# A minibinder at the strand edge of ribosomal protein eL20

## The starting interface

The starting design is a 90-residue minibinder that lays its second strand alongside a strand of its target, the large ribosomal subunit protein eL20 from Methanothermobacter thermautotrophicus. All structures and changes in binding described here are predicted, not measured.

Target sequence: MKMKTKIFRVKGKFLMGDKLQPFTKELNAIREEEIYERLYSEFGSKHRVPRSKVKIEEIEEISPEEVQDPVVKALVQR

Starting design: HNNELGPGALITVRIFVRLKNGVLLSIRARMPRSDYERIRRLARRDKSRALRMVEELLRERGFEPELPAEKYSLDVYRKGGEWIIRVREN

Folding the sequences together gives this model.
């Protein structure tokens, strides 16, 4: 009945000025909407990039062994 | 000996799908081998039903796919020891 938290690697691009910048982010999430909300919020707060300028292109579920982000790795390896 | 390969044995299936918002999704779903084989058989005989089974798997994993059979096809195959379902737009 409960959805289990999973680890995702998300790739895409965001527009900063007139230059497209690629990004890769890893995060744990339960639902698809959570992935989008956390990414858009992070770009808004850290990069001051509105949602209309962020393009999510790929979402890949990864295993804990594949995690590269040290914060995420620490969370899934406790 | 081969209980892991029997019809009730759980396998990990890689599912690749392009969501309606254009995002390419790749997930890992554990399922009984018999479920995978049913999807494989339906992919040829009743594509709509096969796609509905894949939608349910994705929904169980937190995604909201729309995979109407008039716009999508699926390939179900083994590669390099992996169990694969690939959903493609026609």
């Amino acid at each position: 009945m409960k959805m289990k938290t999973k680890i995702f690697r998300v790739k895409g691009k965001f527009l900063m000025g007139d230059k497209l910048q690629p990004f890769t982010k890893e995060l744990n999430a339960i639902r698809e909407e959570e992935i989008y909300e956390r990414l858009y919020s992070e770009f808004g707060s850290k990069h001051r990039v509105p949602r209309s300028k962020v393009k999510i292109e790929e979402i890949e579920e990864i295993s804990p062994e594949e995690v590269q982000d040290p914060v995420v790795k620490a969370l899934v390896q406790r | 000996h081969n209980n892991e390969l029997g019809p009730g044995a759980l396998i990990t299936v890689r599912i690749f799908v392009r969501l309606k918002n254009g995002v390419l999704l790749s997930i890992r779903a554990r399922m009984p081998r018999s479920d995978y084989e049913r999807i494989r058989r339906l992919a040829r005989r009743d594509k709509s039903r096969a796609l509905r089974m894949v939608e349910e798997l994705l929904r169980e994993r937190g995604f909201e796919p729309e995979l109407p059979a008039e716009k999508y096809s699926l390939d179900v195959y083994r590669k390099g020891g992996e169990w694969i379902i690939r959903v493609r737009e026609n």

Binder residues L24, S26 and R28 form backbone hydrogen bonds along target E57, I59 and E61. Beside them, binder V23 rests against target I56, E58 and I59, and binder L25 also covers that I59. This stretch of eL20 is acidic, and the binder's R14 and R28 form salt bridges with its E60 and E66, respectively. Just before the strand, binder N21 hydrogen-bonds to target Y36.

The binder's second helix and the following loop supply the rest. Their R61 pairs with target E61 while lying near target K6, and their F63 nestles among target F8, E32, I35 and I59. The backbones of binder G62 and E64 hydrogen-bond to target E32.

Each variant is made from the current lead, initially this design, and compared with it.

## The paired strand and its flanking helix and loop

With S26→W in the strand and E64→R in the loop, predicted association with the target deteriorates. Both positions keep their backbone hydrogen bonds, and tryptophan touches target E60 as serine does. However, binder R61 loses its salt bridge to target E61, and binder G62 its bond to target E32. These losses may explain the decline, though neither mutation is isolated.

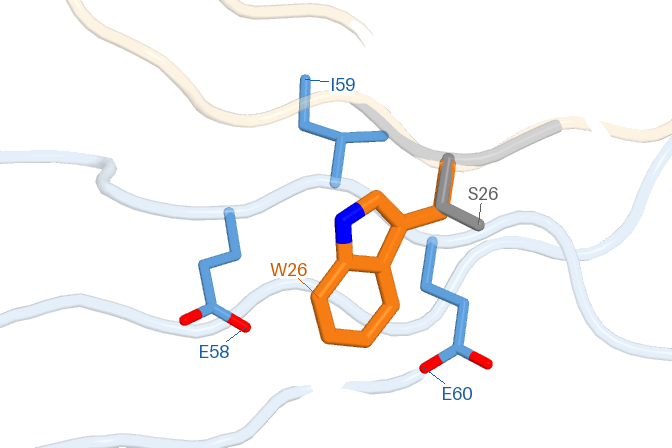
S26→W beside target E58, I59 and E60, with the old side chain in gray, the new one in orange and target residues in blue. Throughout, dashed lines are the polar contacts of just the one model drawn; a bond that most other predictions lack is treated as absent in the text.

Benchmarked against the current lead, the strand variant L25→I with R28→K ranks lower for predicted binding. Isoleucine still meets target I59, and lysine preserves the salt bridge to target E66. Yet binder N21 releases target Y36, and binder V23 withdraws from target I56 and E58, suggesting that even conservative mutations can shift how a strand sits.

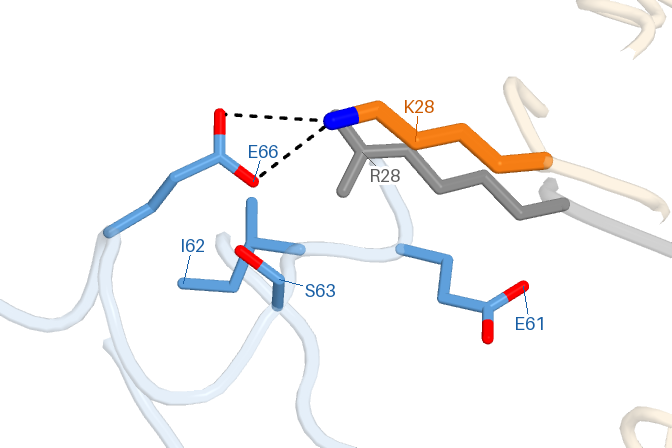
R28→K with target E61, I62, S63 and E66.

Together, V23→Y in the strand and G62→Y in the loop are expected to make the binder far less potent. No reliable bound arrangement emerges. An aromatic ring may crowd the valine's site at target I56 and I59, or replacing glycine may disfavor the loop shape that bonds to target E32.

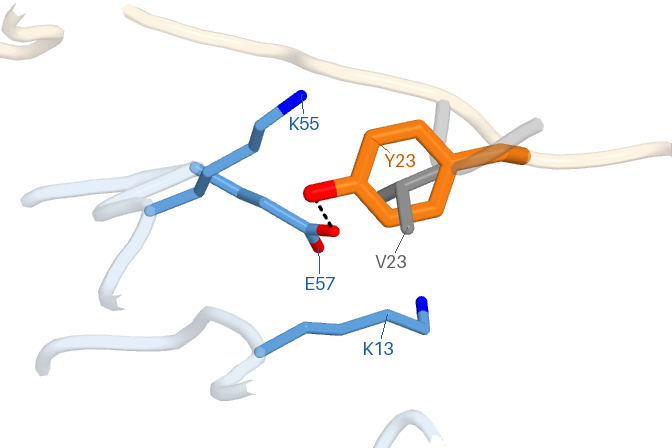
V23→Y near target K13, K55 and E57, with the old binder laid onto the new pose.

The variant carrying S26→K in the strand and E60→V in the helix is modelled to engage the target about as strongly as the current lead. Lysine adds a salt bridge to target E58, while valine gives up a marginal contact with target M3. Lost contacts elsewhere, including that of binder N21 with target Y36, may offset the new charge pair. Neither mutation is kept.

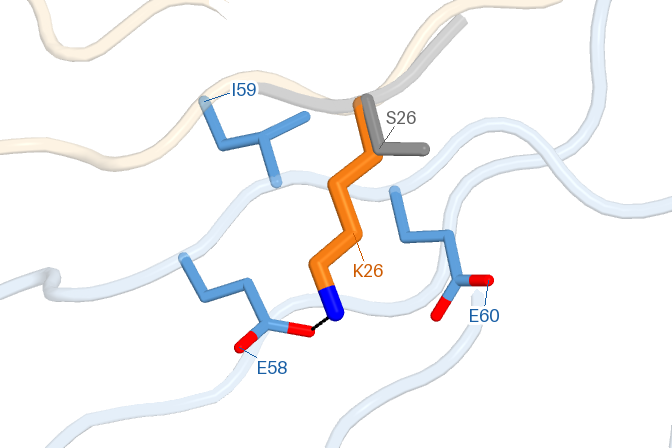
S26→K alongside target E58, I59 and E60.

With R61→D in the helix and F63→W in the loop, computed association deteriorates sharply, and the binder cannot be placed with confidence. Aspartate would put a negative charge where arginine pairs with target E61. Tryptophan may also be too large for the phenylalanine's niche among target F8, I35 and I59.

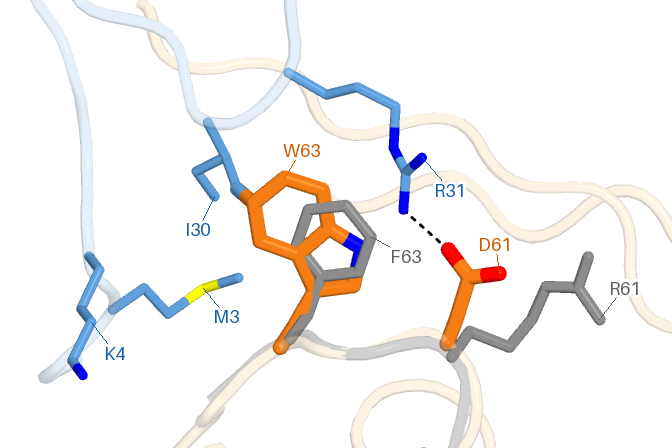
F63→W and R61→D with target M3, K4, I30 and R31, the old binder superimposed on the new pose.

Against the current lead, the variant with V23→W in the strand and E64→H in the loop ranks far lower for predicted binding. Its docking is too uncertain to interpret. Since binder E64 holds target E32 through its backbone, which histidine could also do, a second large ring at position 23 is a plausible but unproven cause.

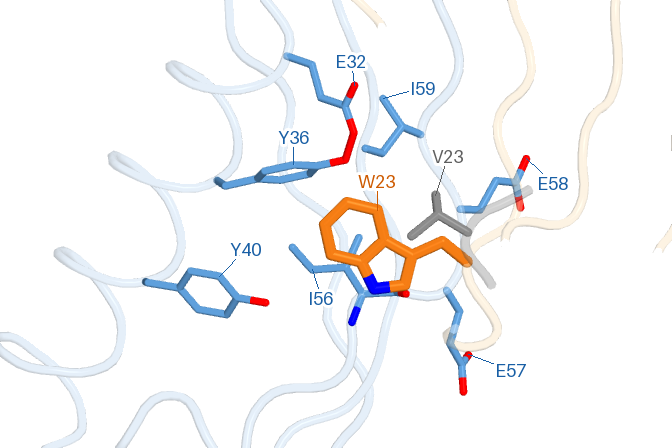
V23→W among target E32, Y36, Y40 and I56 through I59.

The strand mutations V23→L and I27→S are predicted to make the binder slightly more potent. Leucine keeps contact with target I56 and meets E57 in place of E58 and I59. Serine hydrogen-bonds to target E61, which isoleucine only leans against, and a hydroxyl plausibly suits this acidic neighbor better. Binder E64 also gains a salt bridge to target R31, although the bond to target Y36 disappears. Both mutations enter the current lead.

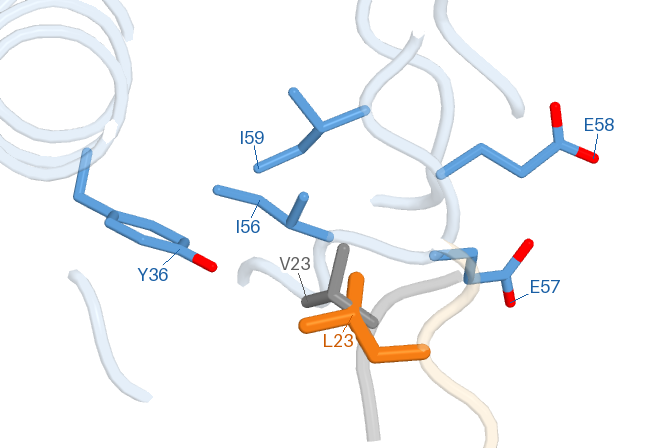
V23→L with target Y36 and I56 through I59.

The strand variant L25→K with S26→W is modelled to engage the target about as strongly as the current lead, and is set aside. Lysine exchanges a nonpolar contact with target I59 for a salt bridge to target E32. Tryptophan keeps the backbone pairing, lies across target E58 and E60, and hydrogen-bonds to the former. These additions may only compensate for the lost leucine contact.

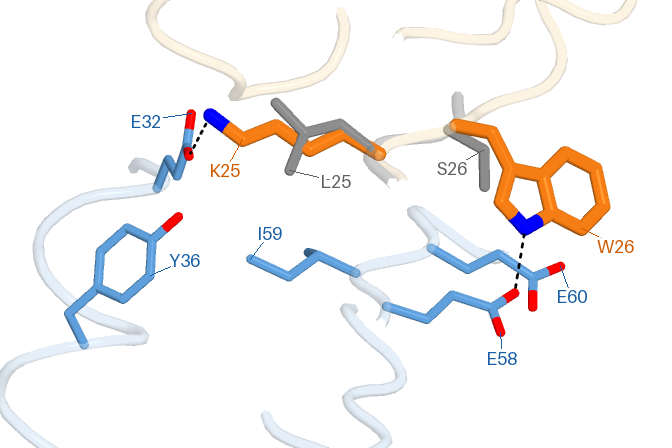
S26→W and L25→K with target E32, Y36, E58, I59 and E60.

With L23→I in the strand and R61→Y in the helix, predicted association seems to hold. Isoleucine retains target I56 and reaches Y36 and I59 instead of E57. Tyrosine stays against target E61 but cannot form arginine's salt bridge, and binder E64 loses its own with target R31. Added nonpolar contact may balance the lost charge pairs, and the current lead is unchanged.

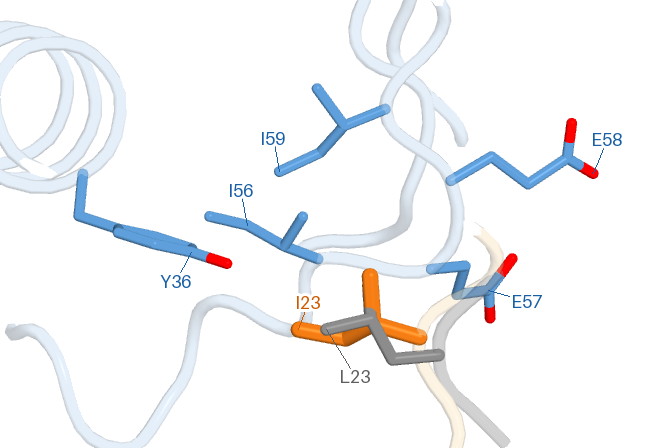
L23→I beside target Y36 and I56 through I59.

## Along the target's acidic edge

Benchmarked against the current lead, the variant with S26→R in the strand and E64→G in the loop ranks higher for predicted binding. Arginine preserves the backbone pairing, extends over target E58 and E60, and forms a salt bridge with the former. Glycine keeps the backbone bond to target E32, shedding both an attraction to target R31 and a likely repulsion from target E33. Either mutation could contribute, and both are carried forward.

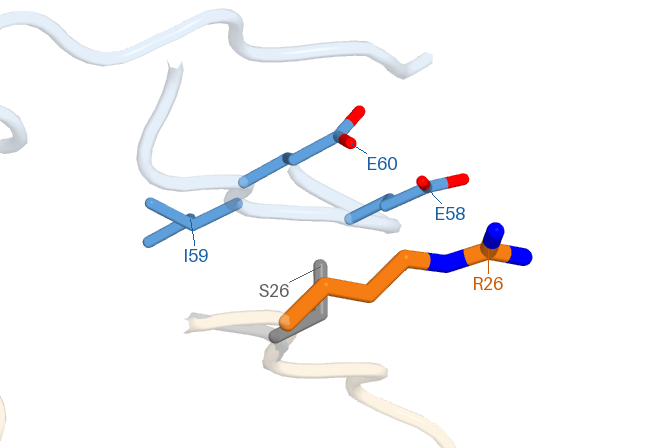
S26→R with target E58, I59 and E60.

R26→V alone is expected to make the binder less potent than the current lead. Valine generally suits a strand, and it retains the backbone bonds and contact with target E60, but no longer reaches target E58. Although binder R14 gains a salt bridge to target E60, the comparison suggests that arginine's length and charge are useful at position 26.

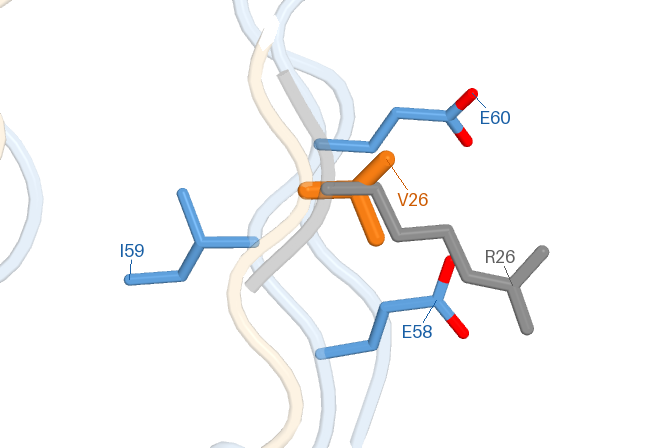
R26→V next to target E58, I59 and E60.

The R28→Y variant, further along the strand, is modelled to engage the target less strongly than the current lead. Tyrosine settles against target E61 and gives up the salt bridge to target E66. Even with a new pairing between binder R26 and target E60, a neutral ring appears a poor substitute for positive charge here.

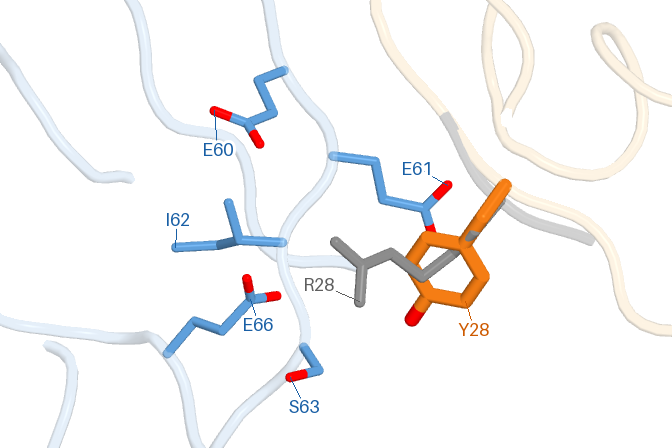
R28→Y with target E60, E61, I62, S63 and E66.

With L24→K in the strand and G62→W in the loop, predicted association deteriorates greatly, leaving no dependable model of the complex. In the current lead, L24 bonds through its backbone to target E57 and I59, and G62 to target E32. As with the earlier tyrosine, bulk at position 62 may distort the loop, but the lysine cannot be excluded as a cause.

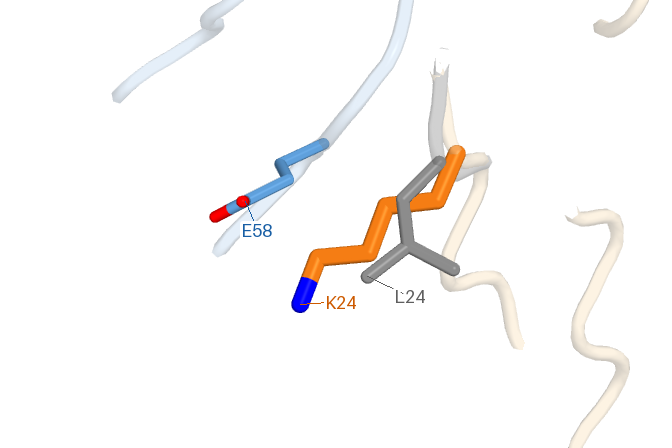
L24→K and target E58, with the old binder overlaid on the new pose.

Compared with the current lead, the strand variant L24→E with R26→S ranks lower for computed binding. The backbone pairing survives at both positions. However, glutamate brings a like charge close to target E58, where leucine rests, just as serine removes the salt bridge to that residue. Both changes plausibly worsen the electrostatic match.

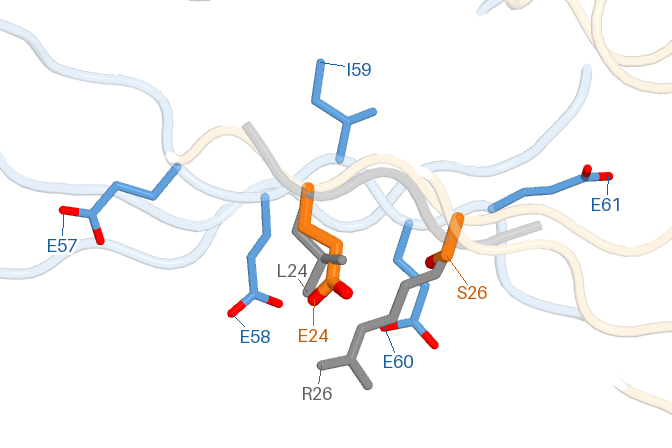
R26→S and L24→E along target E57 through E61.

The adjacent strand mutations L24→K and L25→G are predicted to make the binder far less potent, and its position on the target becomes uncertain. They remove the leucines that cover target E58 and I59, and glycine may also loosen the strand. Added positive charge does not appear sufficient to make up for this, even facing an acidic surface.

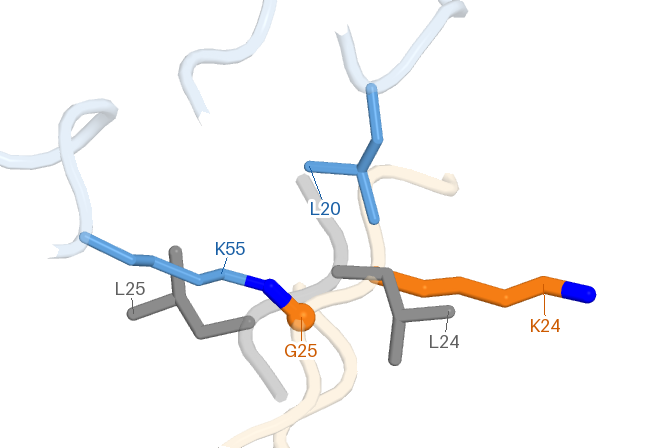
L24→K and L25→G with target L20 and K55, the old binder laid onto the new pose.

## Around target E32 and the neighboring strand

The P65→R loop variant is modelled to engage the target slightly more strongly than the current lead. Proline makes no consistent contact, whereas arginine forms a salt bridge with target E32 and a hydrogen bond with target Y36. Its long, charged side chain thus reaches the target's helix, although binder G64 loses its bond to target E32, perhaps limiting the gain. The mutation is kept.

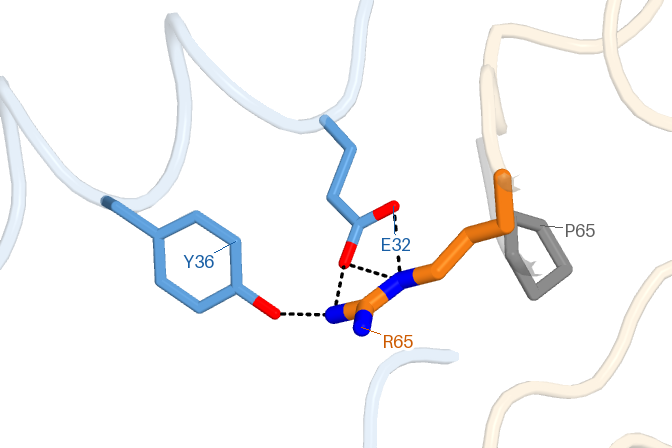
P65→R with target E32 and Y36.

With E60→G and R61→Y in the binder's second helix, predicted association deteriorates sharply. Glycine replaces glancing contacts with target M3 and K6 by a backbone bond to K6, and tyrosine forfeits the salt bridge to target E61. The contacts alone do not explain so large a decline. Because R61→Y is tolerated alongside L23→I, destabilization of the helix by glycine is a reasonable suspicion.

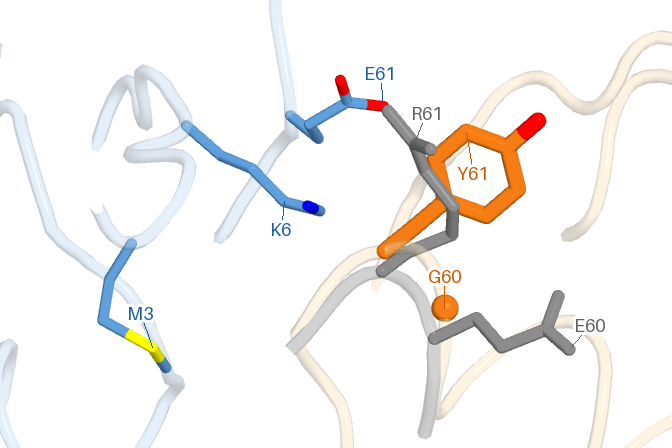
R61→Y and E60→G with target M3, K6 and E61.

Benchmarked against the current lead, the R65→Y loop variant ranks lower for predicted binding. Tyrosine touches and hydrogen-bonds to target E32, but the salt bridge and the bond to target Y36 are gone. This site seems to favor a side chain that supplies positive charge as well as hydrogen bonding.

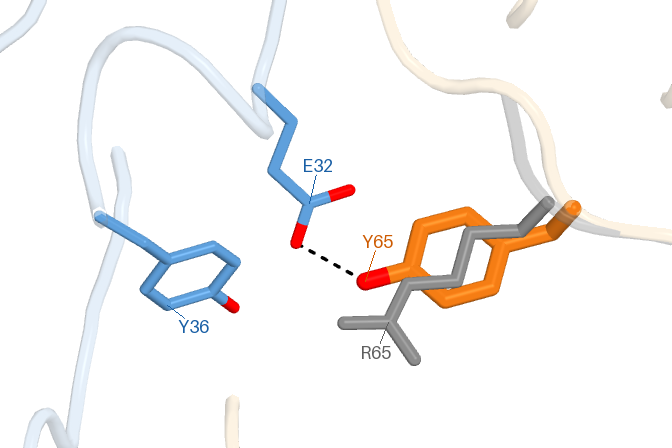
R65→Y beside target E32 and Y36.

Together, L25→N and R26→N in the strand are expected to make the binder far less potent, and no trustworthy bound structure results. Asparagine offers neither leucine's nonpolar surface for target I59 nor arginine's charge for target E58 and E60. It is also a weak strand former, so consecutive asparagines may undermine the pairing itself.

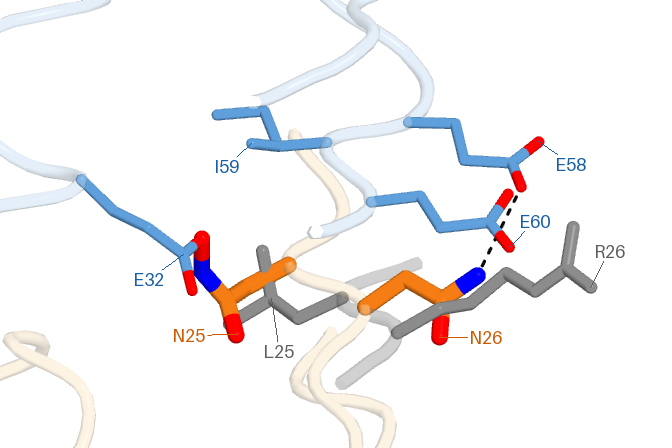
R26→N and L25→N with target E32, E58, I59 and E60.

## The interface as a whole

The best design overall carries V23→L, S26→R, I27→S, E64→G and P65→R. It ranks far above the starting design for predicted binding, and its interface is modelled with confidence.

Final design: HNNELGPGALITVRIFVRLKNGLLLRSRARMPRSDYERIRRLARRDKSRALRMVEELLRERGFGRELPAEKYSLDVYRKGGEWIIRVREN

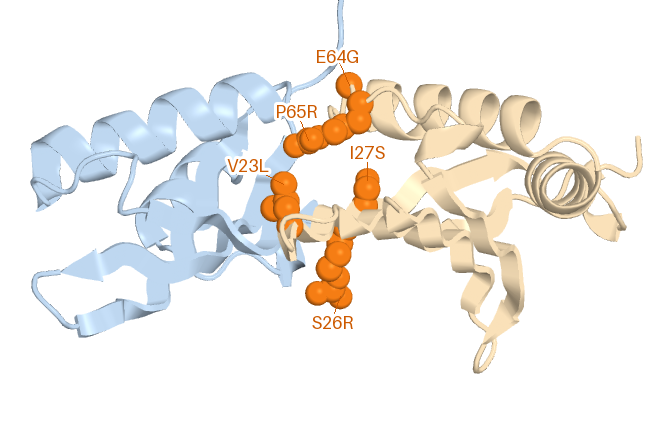
The whole final complex, with the target in pale blue, the binder in pale orange and side chains that differ from the start as orange spheres.

The predictions favor a binder strand that pairs with target E57, I59 and E61 through the backbone of positions 24 and 26. Medium-sized aliphatic residues at binder positions 23 to 25 cover target I56 through I59, although lysine at 25 is tolerated alongside tryptophan at 26. Arginines at binder positions 26, 28 and 65 meet target E58, E60, E66 and E32, and each outranks a neutral replacement tested alone. The favored design also offers S27 and R61 to target E61, G62 to the backbone of target E32, and F63 to target F8 and I59, though no variant isolates these residues.

The predictions disfavor removing those three arginines. With less certainty, because the mutations come in pairs, they argue against large rings at binder positions 23 and 62, tryptophan at 63, acidic residues at 24 and 61, glycine or asparagine in the middle of the paired strand, and glycine at helix position 60. What they favor throughout is an intact strand with modest nonpolar cover and positive charges placed within reach of particular target glutamates.